# Changes to a minibinder against a Streptomyces PIN domain-containing protein

The target is a PIN domain-containing protein from Streptomyces.

Target sequence: MNPVAPVDVVLDDSALLALGSGNALASRLLYQAAETAAWRVHVALATLAEADRVRTGLAGHLGMLDQVVFHPLDLAAVLAASGHERSLGWCHTHHVAMPGPERPDGARVATVQPKAWDGAGVRVLDLAP

Starting minibinder sequence: QPRRLTERERAVVEEFARKVAERFDGFDAEEFVEEFELFIAFSDDPDDDESDEEVRERMERAARFLLKFVLWDLLNQ

Predicted complex (target, then binder):
Amino acid sequence: MNPVAPVDVVLDDSALLALGSGNALASRLLYQAAETAAWRVHVALATLAEADRVRTGLAGHLGMLDQVVFHPLDLAAVLAASGHERSLGWCHTHHVAMPGPERPDGARVATVQPKAWDGAGVRVLDLAP
Amino acid sequence: QPRRLTERERAVVEEFARKVAERFDGFDAEEFVEEFELFIAFSDDPDDDESDEEVRERMERAARFLLKFVLWDLLNQ
């Protein structure tokens, strides 16, 4: 059997909040990541922190998901956000999505607000029904 | 191509949702089944030769997963 690399997706703040509301499409993405090797789901911790400030307890709830790769806000992420007009949470998700050593092709941004990523140079996975 | 629940699948999910509604005030079983149908809309079509027991296990496993997020939302308004 030839191994196939998983498709990397990173959840933005809108997707995290939708997941907290029981959104079917966001939930399905997590289900597929738990049940198959087809998807790998990423969450940037500054993004999650901002979502938790909107919906208190969300970080604790989502932190129990074993299938999620959580990315700390390291110096590289801080520098990527430096001087940027968008929020730290947006920038941290953007940083995780961009090509890098561990993911040469980057990750797709899973979102229910695809317009938030217009002109950002990232691929989008639209979770809006 | 979005798919719909088959009759066998729907019966399992409806029973599952009714049982949850017996235990949790404010849980809307009908709304859960509608949300569940969106949840499976892009899953593979089921095999024609699945037994009733196989359908039940597959549907209940998926329903338990979705339920985790739906209940968190309900209990944390």

All structures and shifts in binding described here are computational predictions, not measurements.

## Step 1: Q77R

Q77R leaves predicted binding essentially unchanged, so the starting design remains the running best. The binder's C-terminal residue only grazes target R55, whether it is glutamine or arginine. The added positive charge probably sits too far toward the edge to matter.

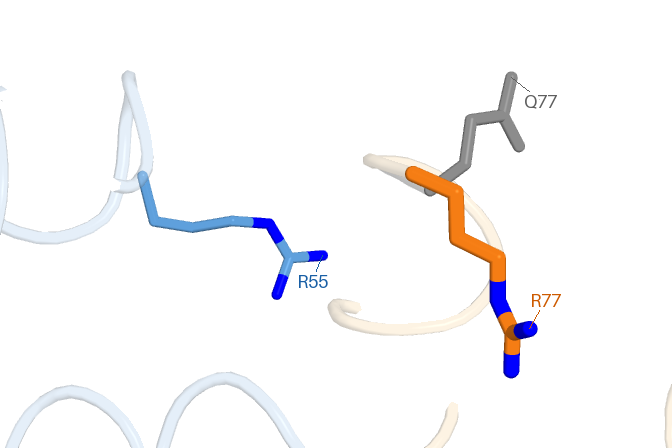
Q77R beside target R55, with the old side chain in gray, the new one in orange and the target in blue. Each close-up shows one of several predicted models, with close polar atoms joined by dashes; the text goes by what most predictions agree on, which may be fewer bonds.

## Step 2: F39L/F65V

F39L/F65V brings a large predicted loss and is dropped. In the running best, F39 on binder helix 2 lies against target A24, S27, R28 and Y31, while F65 on helix 3 covers target L30 and Y31. The variant cannot be placed reliably. Smaller aliphatic side chains may leave the surface around Y31 poorly covered, though the two effects cannot be separated.

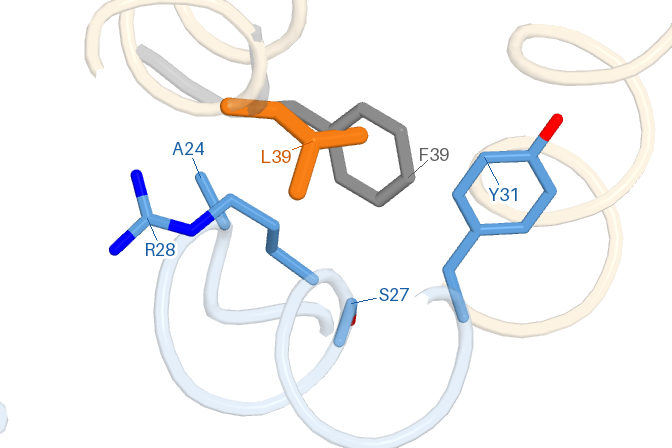
F39L overlaid on the earlier design's pose, with target A24, S27, R28 and Y31.

## Step 3: F69I

F69I is predicted to impair binding severely and is not kept. F69, on binder helix 3, nestles among target L19, S27, H61 and L65; with isoleucine, no dependable complex emerges. Hydrophobicity alone seems insufficient, perhaps because a short, branched side chain cannot fill the space of a flat ring.

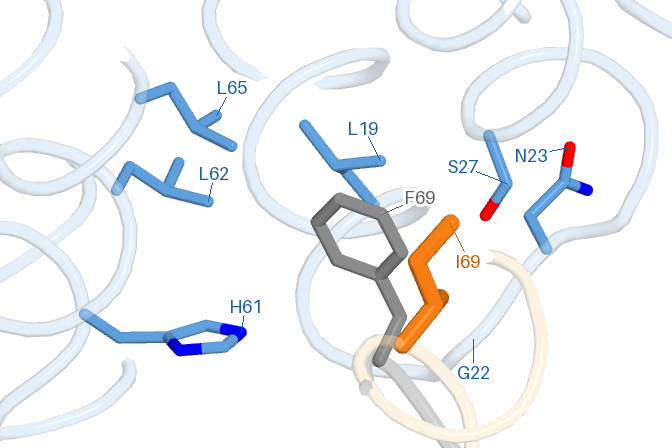
F69I superimposed on the earlier pose, near target L19, S27, H61 and L65.

## Step 4: F69Q

With F69Q, predicted binding is sharply reduced, and the running best stands. The variant's position on the target is uncertain. Glutamine would put a polar amide where the ring meets target L19 and L65, and leucine side chains offer no hydrogen bonds to repay its loss of water.

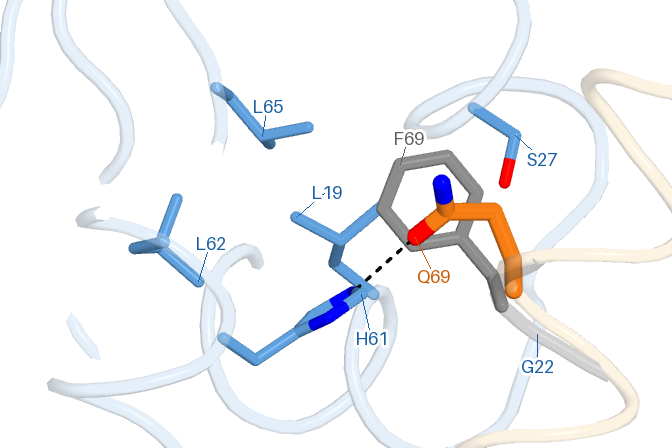
F69Q among target residues including L19, S27, H61 and L65.

## Step 5: F42Y

F42Y is expected to bind about as well as the running best and is not carried forward. This binder loop residue, just after helix 2, rests against target R28 with either ring. Aromatic faces pack well along arginine, and the added hydroxyl finds no evident partner.

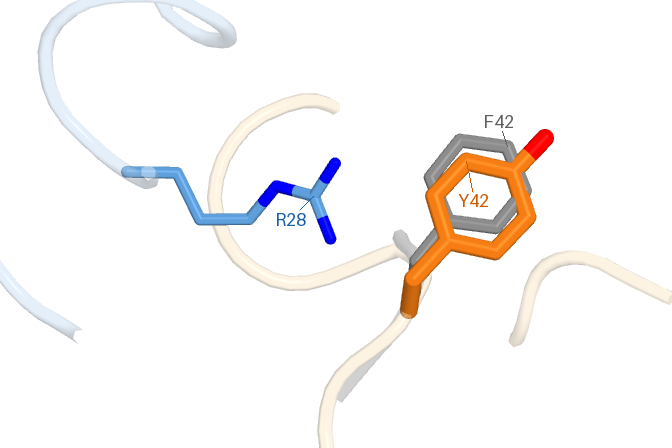
F42Y next to target R28.

## Step 6: M59I/F69M

The M59I/F69M variant is expected to be a much weaker binder and is set aside. Binder M59, in helix 3, has no consistent target contact, whereas F69 fills the site by target L19 and L65. The variant has no convincing placement. Flexible methionine may be a poor substitute for the ring, although M59I could also disturb the binder's fold.

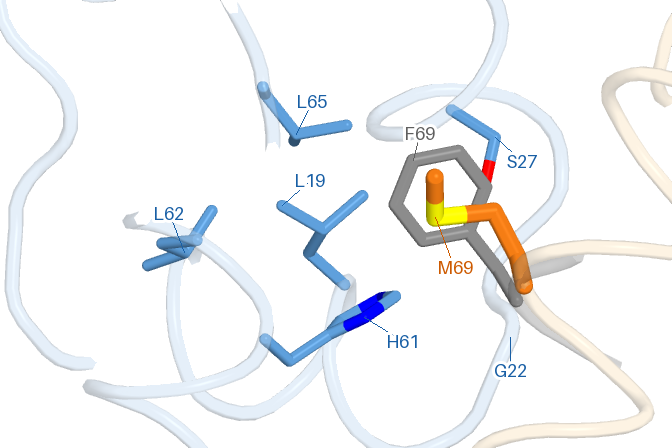
F69M with target L19, S27, H61 and L65 among its neighbors.

## Step 7: L66S/W72Q

L66S/W72Q gives a large predicted loss and is discarded. On binder helix 3, L66 only brushes target G22 and S27, but W72 spreads across target G20, R55, G57, L58 and H61. Glycines leave backbone exposed for a broad indole to lie on. Losing that cover plausibly explains why no reliable complex appears, though L66S may contribute.

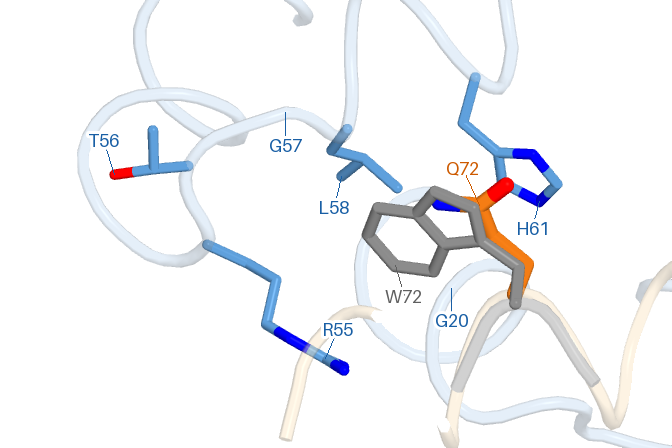
W72Q laid onto the earlier pose, with target G20, R55, T56, G57, L58 and H61.

## Step 8: L38D/D73Y

L38D/D73Y is predicted to impair binding greatly, so neither change stays. Binder D73, on helix 3, touches target S21 and holds target R55 through a salt bridge and a backbone hydrogen bond. Tyrosine cannot form that salt bridge. On helix 2, L38D puts a charge near nonpolar target A24 and L25, which the leucine lightly touches. Either change could underlie the variant's uncertain placement.

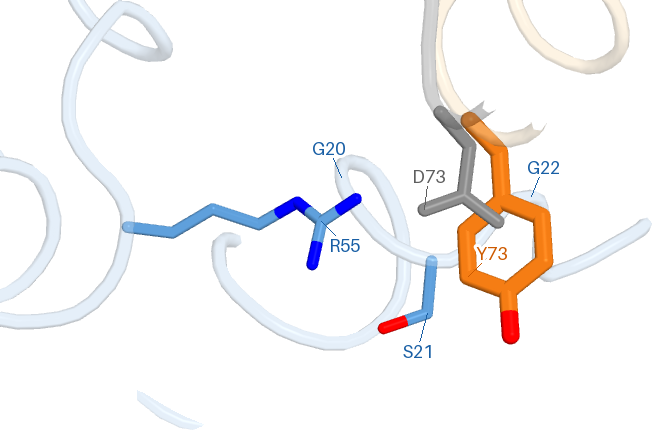
D73Y beside target G20, S21, G22 and R55.

## Step 9: E35I/F65I

Predicted binding is greatly reduced by E35I/F65I, and the pair is dropped. Binder E35, on helix 2, leans on target A24 and hydrogen-bonds to its backbone, which an isoleucine side chain cannot do. F65I also removes the ring from target L30 and Y31. With no trustworthy model of this complex, neither change can be singled out.

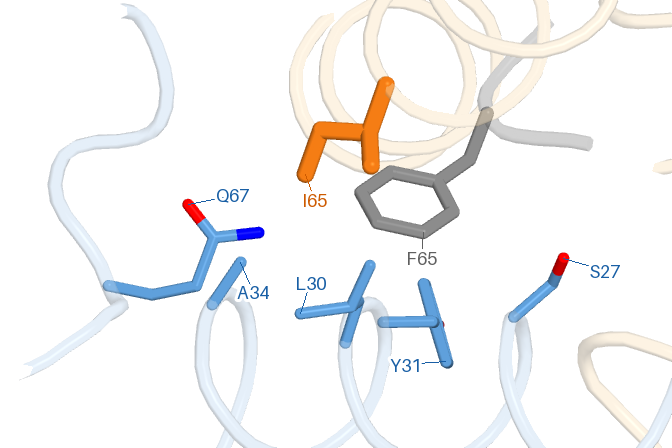
F65I with target S27, L30, Y31, A34 and Q67.

## Step 10: F69Y/Q77R

F69Y/Q77R produces a large predicted loss, leaving the running best in place. No clear binding mode remains. Since Q77R alone is neutral in step 1, F69Y is the likelier cause. The site between target L19, H61 and L65 may have neither room nor a partner for a hydroxyl.

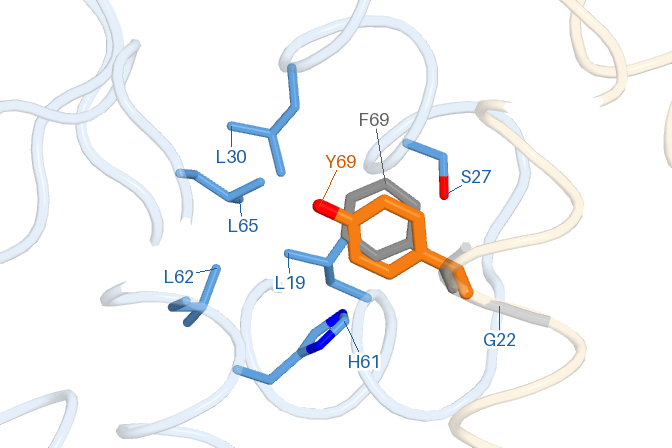
F69Y amid target residues including L19, L30, H61 and L65.

## Step 11: F69N

F69N is expected to make a far weaker binder and is rejected. The ring's packing against target L19, S27, H61 and L65 gives way to an unresolved interface. Asparagine is both short and polar, so it probably combines the drawbacks of isoleucine and glutamine here.

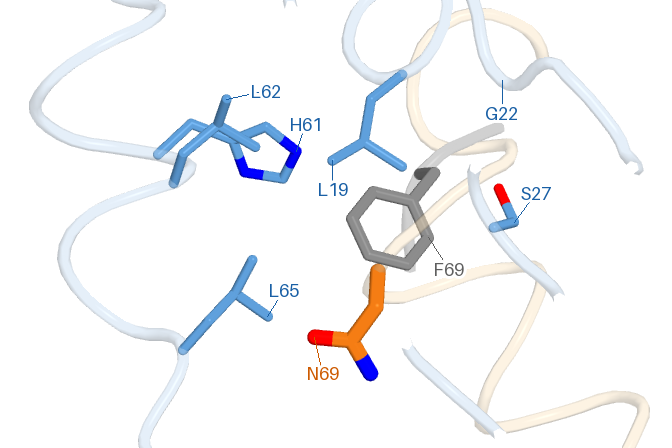
F69N overlaid on the earlier pose, near target L19, S27, H61 and L65.

## Step 12: A41D/W72S

A41D/W72S is predicted to impair binding heavily and is not retained. Binder A41, on helix 2, just reaches target R28. An aspartate might pair with that arginine, but the complex is too uncertain to tell. The simpler explanation is that serine cannot replace the binder's W72 across target G20, G57 and L58.

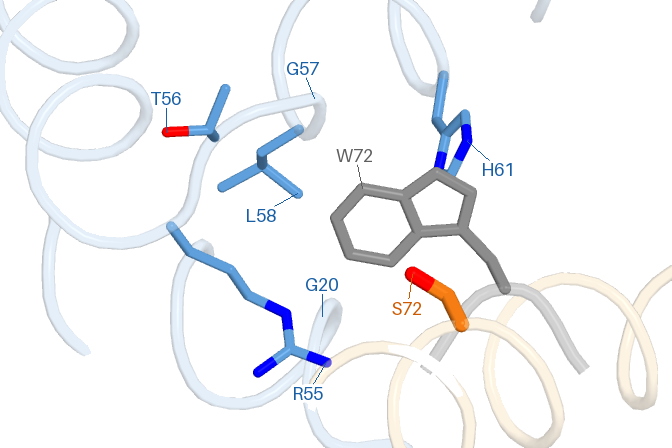
W72S facing target G20, R55, T56, G57, L58 and H61.

## Step 13: F39V/W72S

For F39V/W72S the predicted loss is large, and the starting design is still the running best. The binder gives up one ring beside target R28 and Y31 and another beside target G57 and L58. Shrinking both probably leaves too little matching surface, consistent with the lack of a well-defined complex.

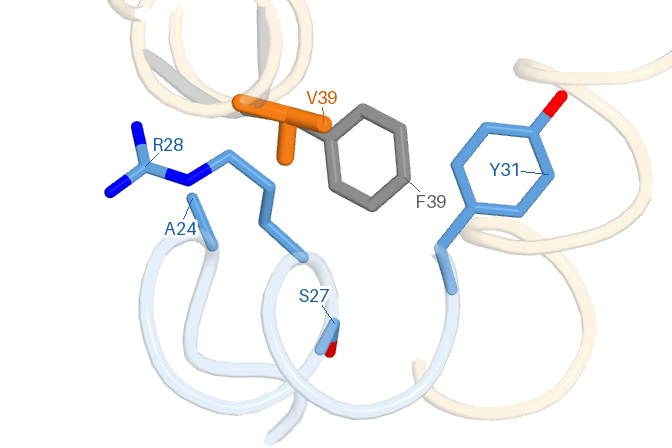
F39V superimposed on the earlier pose, with target A24, S27, R28 and Y31.

## Step 14: F42L/K68S

F42L/K68S strongly reduces predicted binding and is dropped. Binder L42 hydrogen-bonds through its backbone to target R28, but the ring's packing there is gone. On helix 3, S68 skims target H61 much as K68 does, and binder F69 loses its contact with target S27. Lost packing may contribute, though these modest shifts do not fully explain so large an effect.

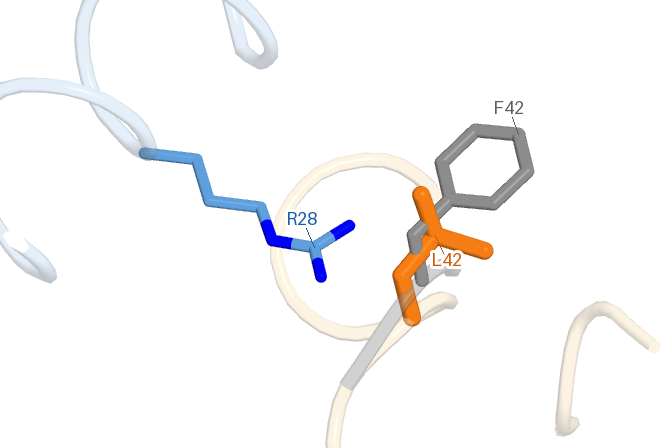
F42L alongside target R28.

## Step 15: F65A/W72F

F65A/W72F is expected to yield a much weaker binder and is not adopted. Alanine removes most of the side chain covering target L30 and Y31, and phenylalanine offers less surface than tryptophan to the patch around target L58. The variant cannot be positioned with confidence. Whether W72F would be tolerated alone remains open.

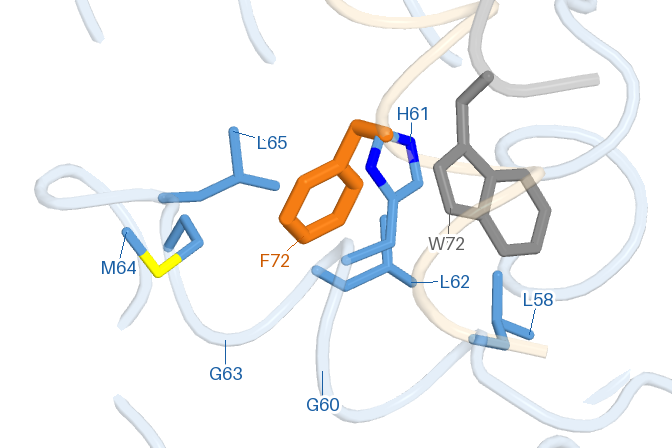
W72F laid onto the earlier pose, with target residues including L58, H61 and L65.

## Step 16: P2R

P2R is predicted to improve binding, and this variant becomes the running best. In the binder's N-terminal loop, P2 has no lasting target contact, while R2 makes a glancing one with target P129. Binder F69 also gains packing against target L30. Arginine might be drawn to the chain-end carboxylate at P129, but so faint a contact does not establish the cause.

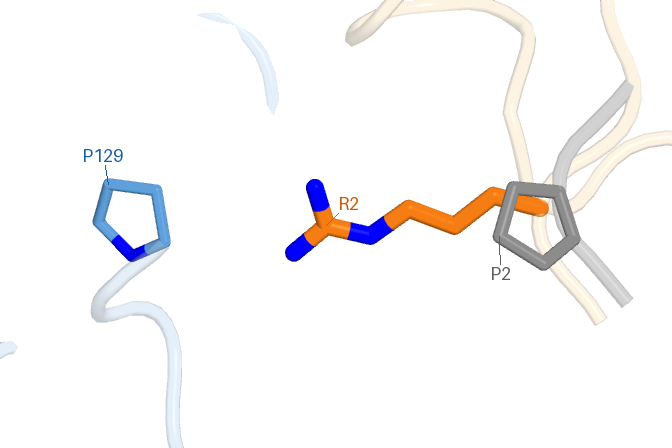
P2R near target P129.

## Step 17: S43D/F65Y

S43D/F65Y gives a predicted gain, and both changes join P2R in the running best. In the binder loop, S43 hardly reaches target R28, whereas D43 forms a salt bridge with it. Binder Y65 keeps the ring against target L30 and Y31 and adds hydrogen bonds to the L30 backbone and target Q67. Unlike position 69, this site appears to offer a hydroxyl polar partners. Either change, or both, could supply the gain.

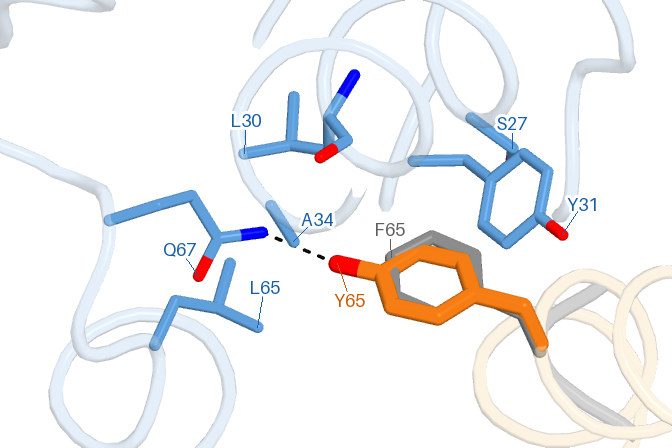
F65Y with target S27, L30, Y31, A34, L65 and Q67.

## Step 18: F42Y/L66Y

With F42Y/L66Y, predicted binding is improved, and both changes are kept. Binder L66 only skirts target G22, A24 and S27; Y66 settles against A24 and S27 and hydrogen-bonds to the G22 backbone. Binder F42 by now rests on target L25, and Y42 preserves this while adding a hydrogen bond from its backbone to target R28. Meanwhile, binder E35 loses its packing and hydrogen bond with target A24.

The neutral result in step 5 points toward L66Y, which seems to fill unused space, but F42Y could behave differently beside D43.

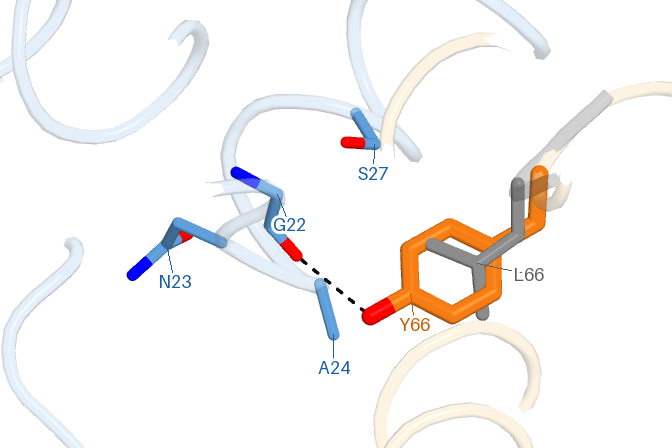
L66Y beside target G22, N23, A24 and S27.

## The resulting design

The overall best carries P2R/F42Y/S43D/F65Y/L66Y. It is expected to be a far stronger binder than the starting design, and its interface is predicted with confidence.

Final sequence: QRRRLTERERAVVEEFARKVAERFDGFDAEEFVEEFELFIAYDDDPDDDESDEEVRERMERAARYYLKFVLWDLLNQ

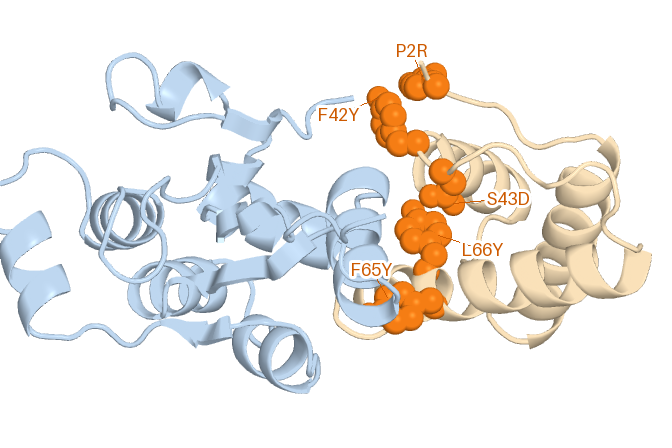
The whole final complex, with the target in pale blue, the binder in pale orange and side chains that differ from the start as orange spheres.

## What this target wants from a binder

The predictions favor an aromatic face on binder helix 3. The clearest preference is for phenylalanine at 69, set among target L19, S27, L30, H61 and L65. Beside it, W72 covers the patch around target G20 and G57, and F39 from helix 2 lies between target A24 and Y31. Large rings appear favored at both, although that evidence comes only from paired changes.

Around this core, the predictions favor polar groups with partners in reach: tyrosine at binder 65 for target Q67, tyrosine at 66 for the target G22 backbone, and aspartate at 43 for target R28. Binder D73 and R61 form salt bridges with target R55 and E35, respectively. Position 42 accepts either phenylalanine or tyrosine, and arginine is favored over proline at 2 for unclear reasons.

The predictions argue against aliphatic, polar or hydroxyl-bearing replacements for F69. They also disfavor the variants that shrink or remove the rings at binder 39, 42, 65 or 72, and the one that trades away D73 while placing a charge at 38.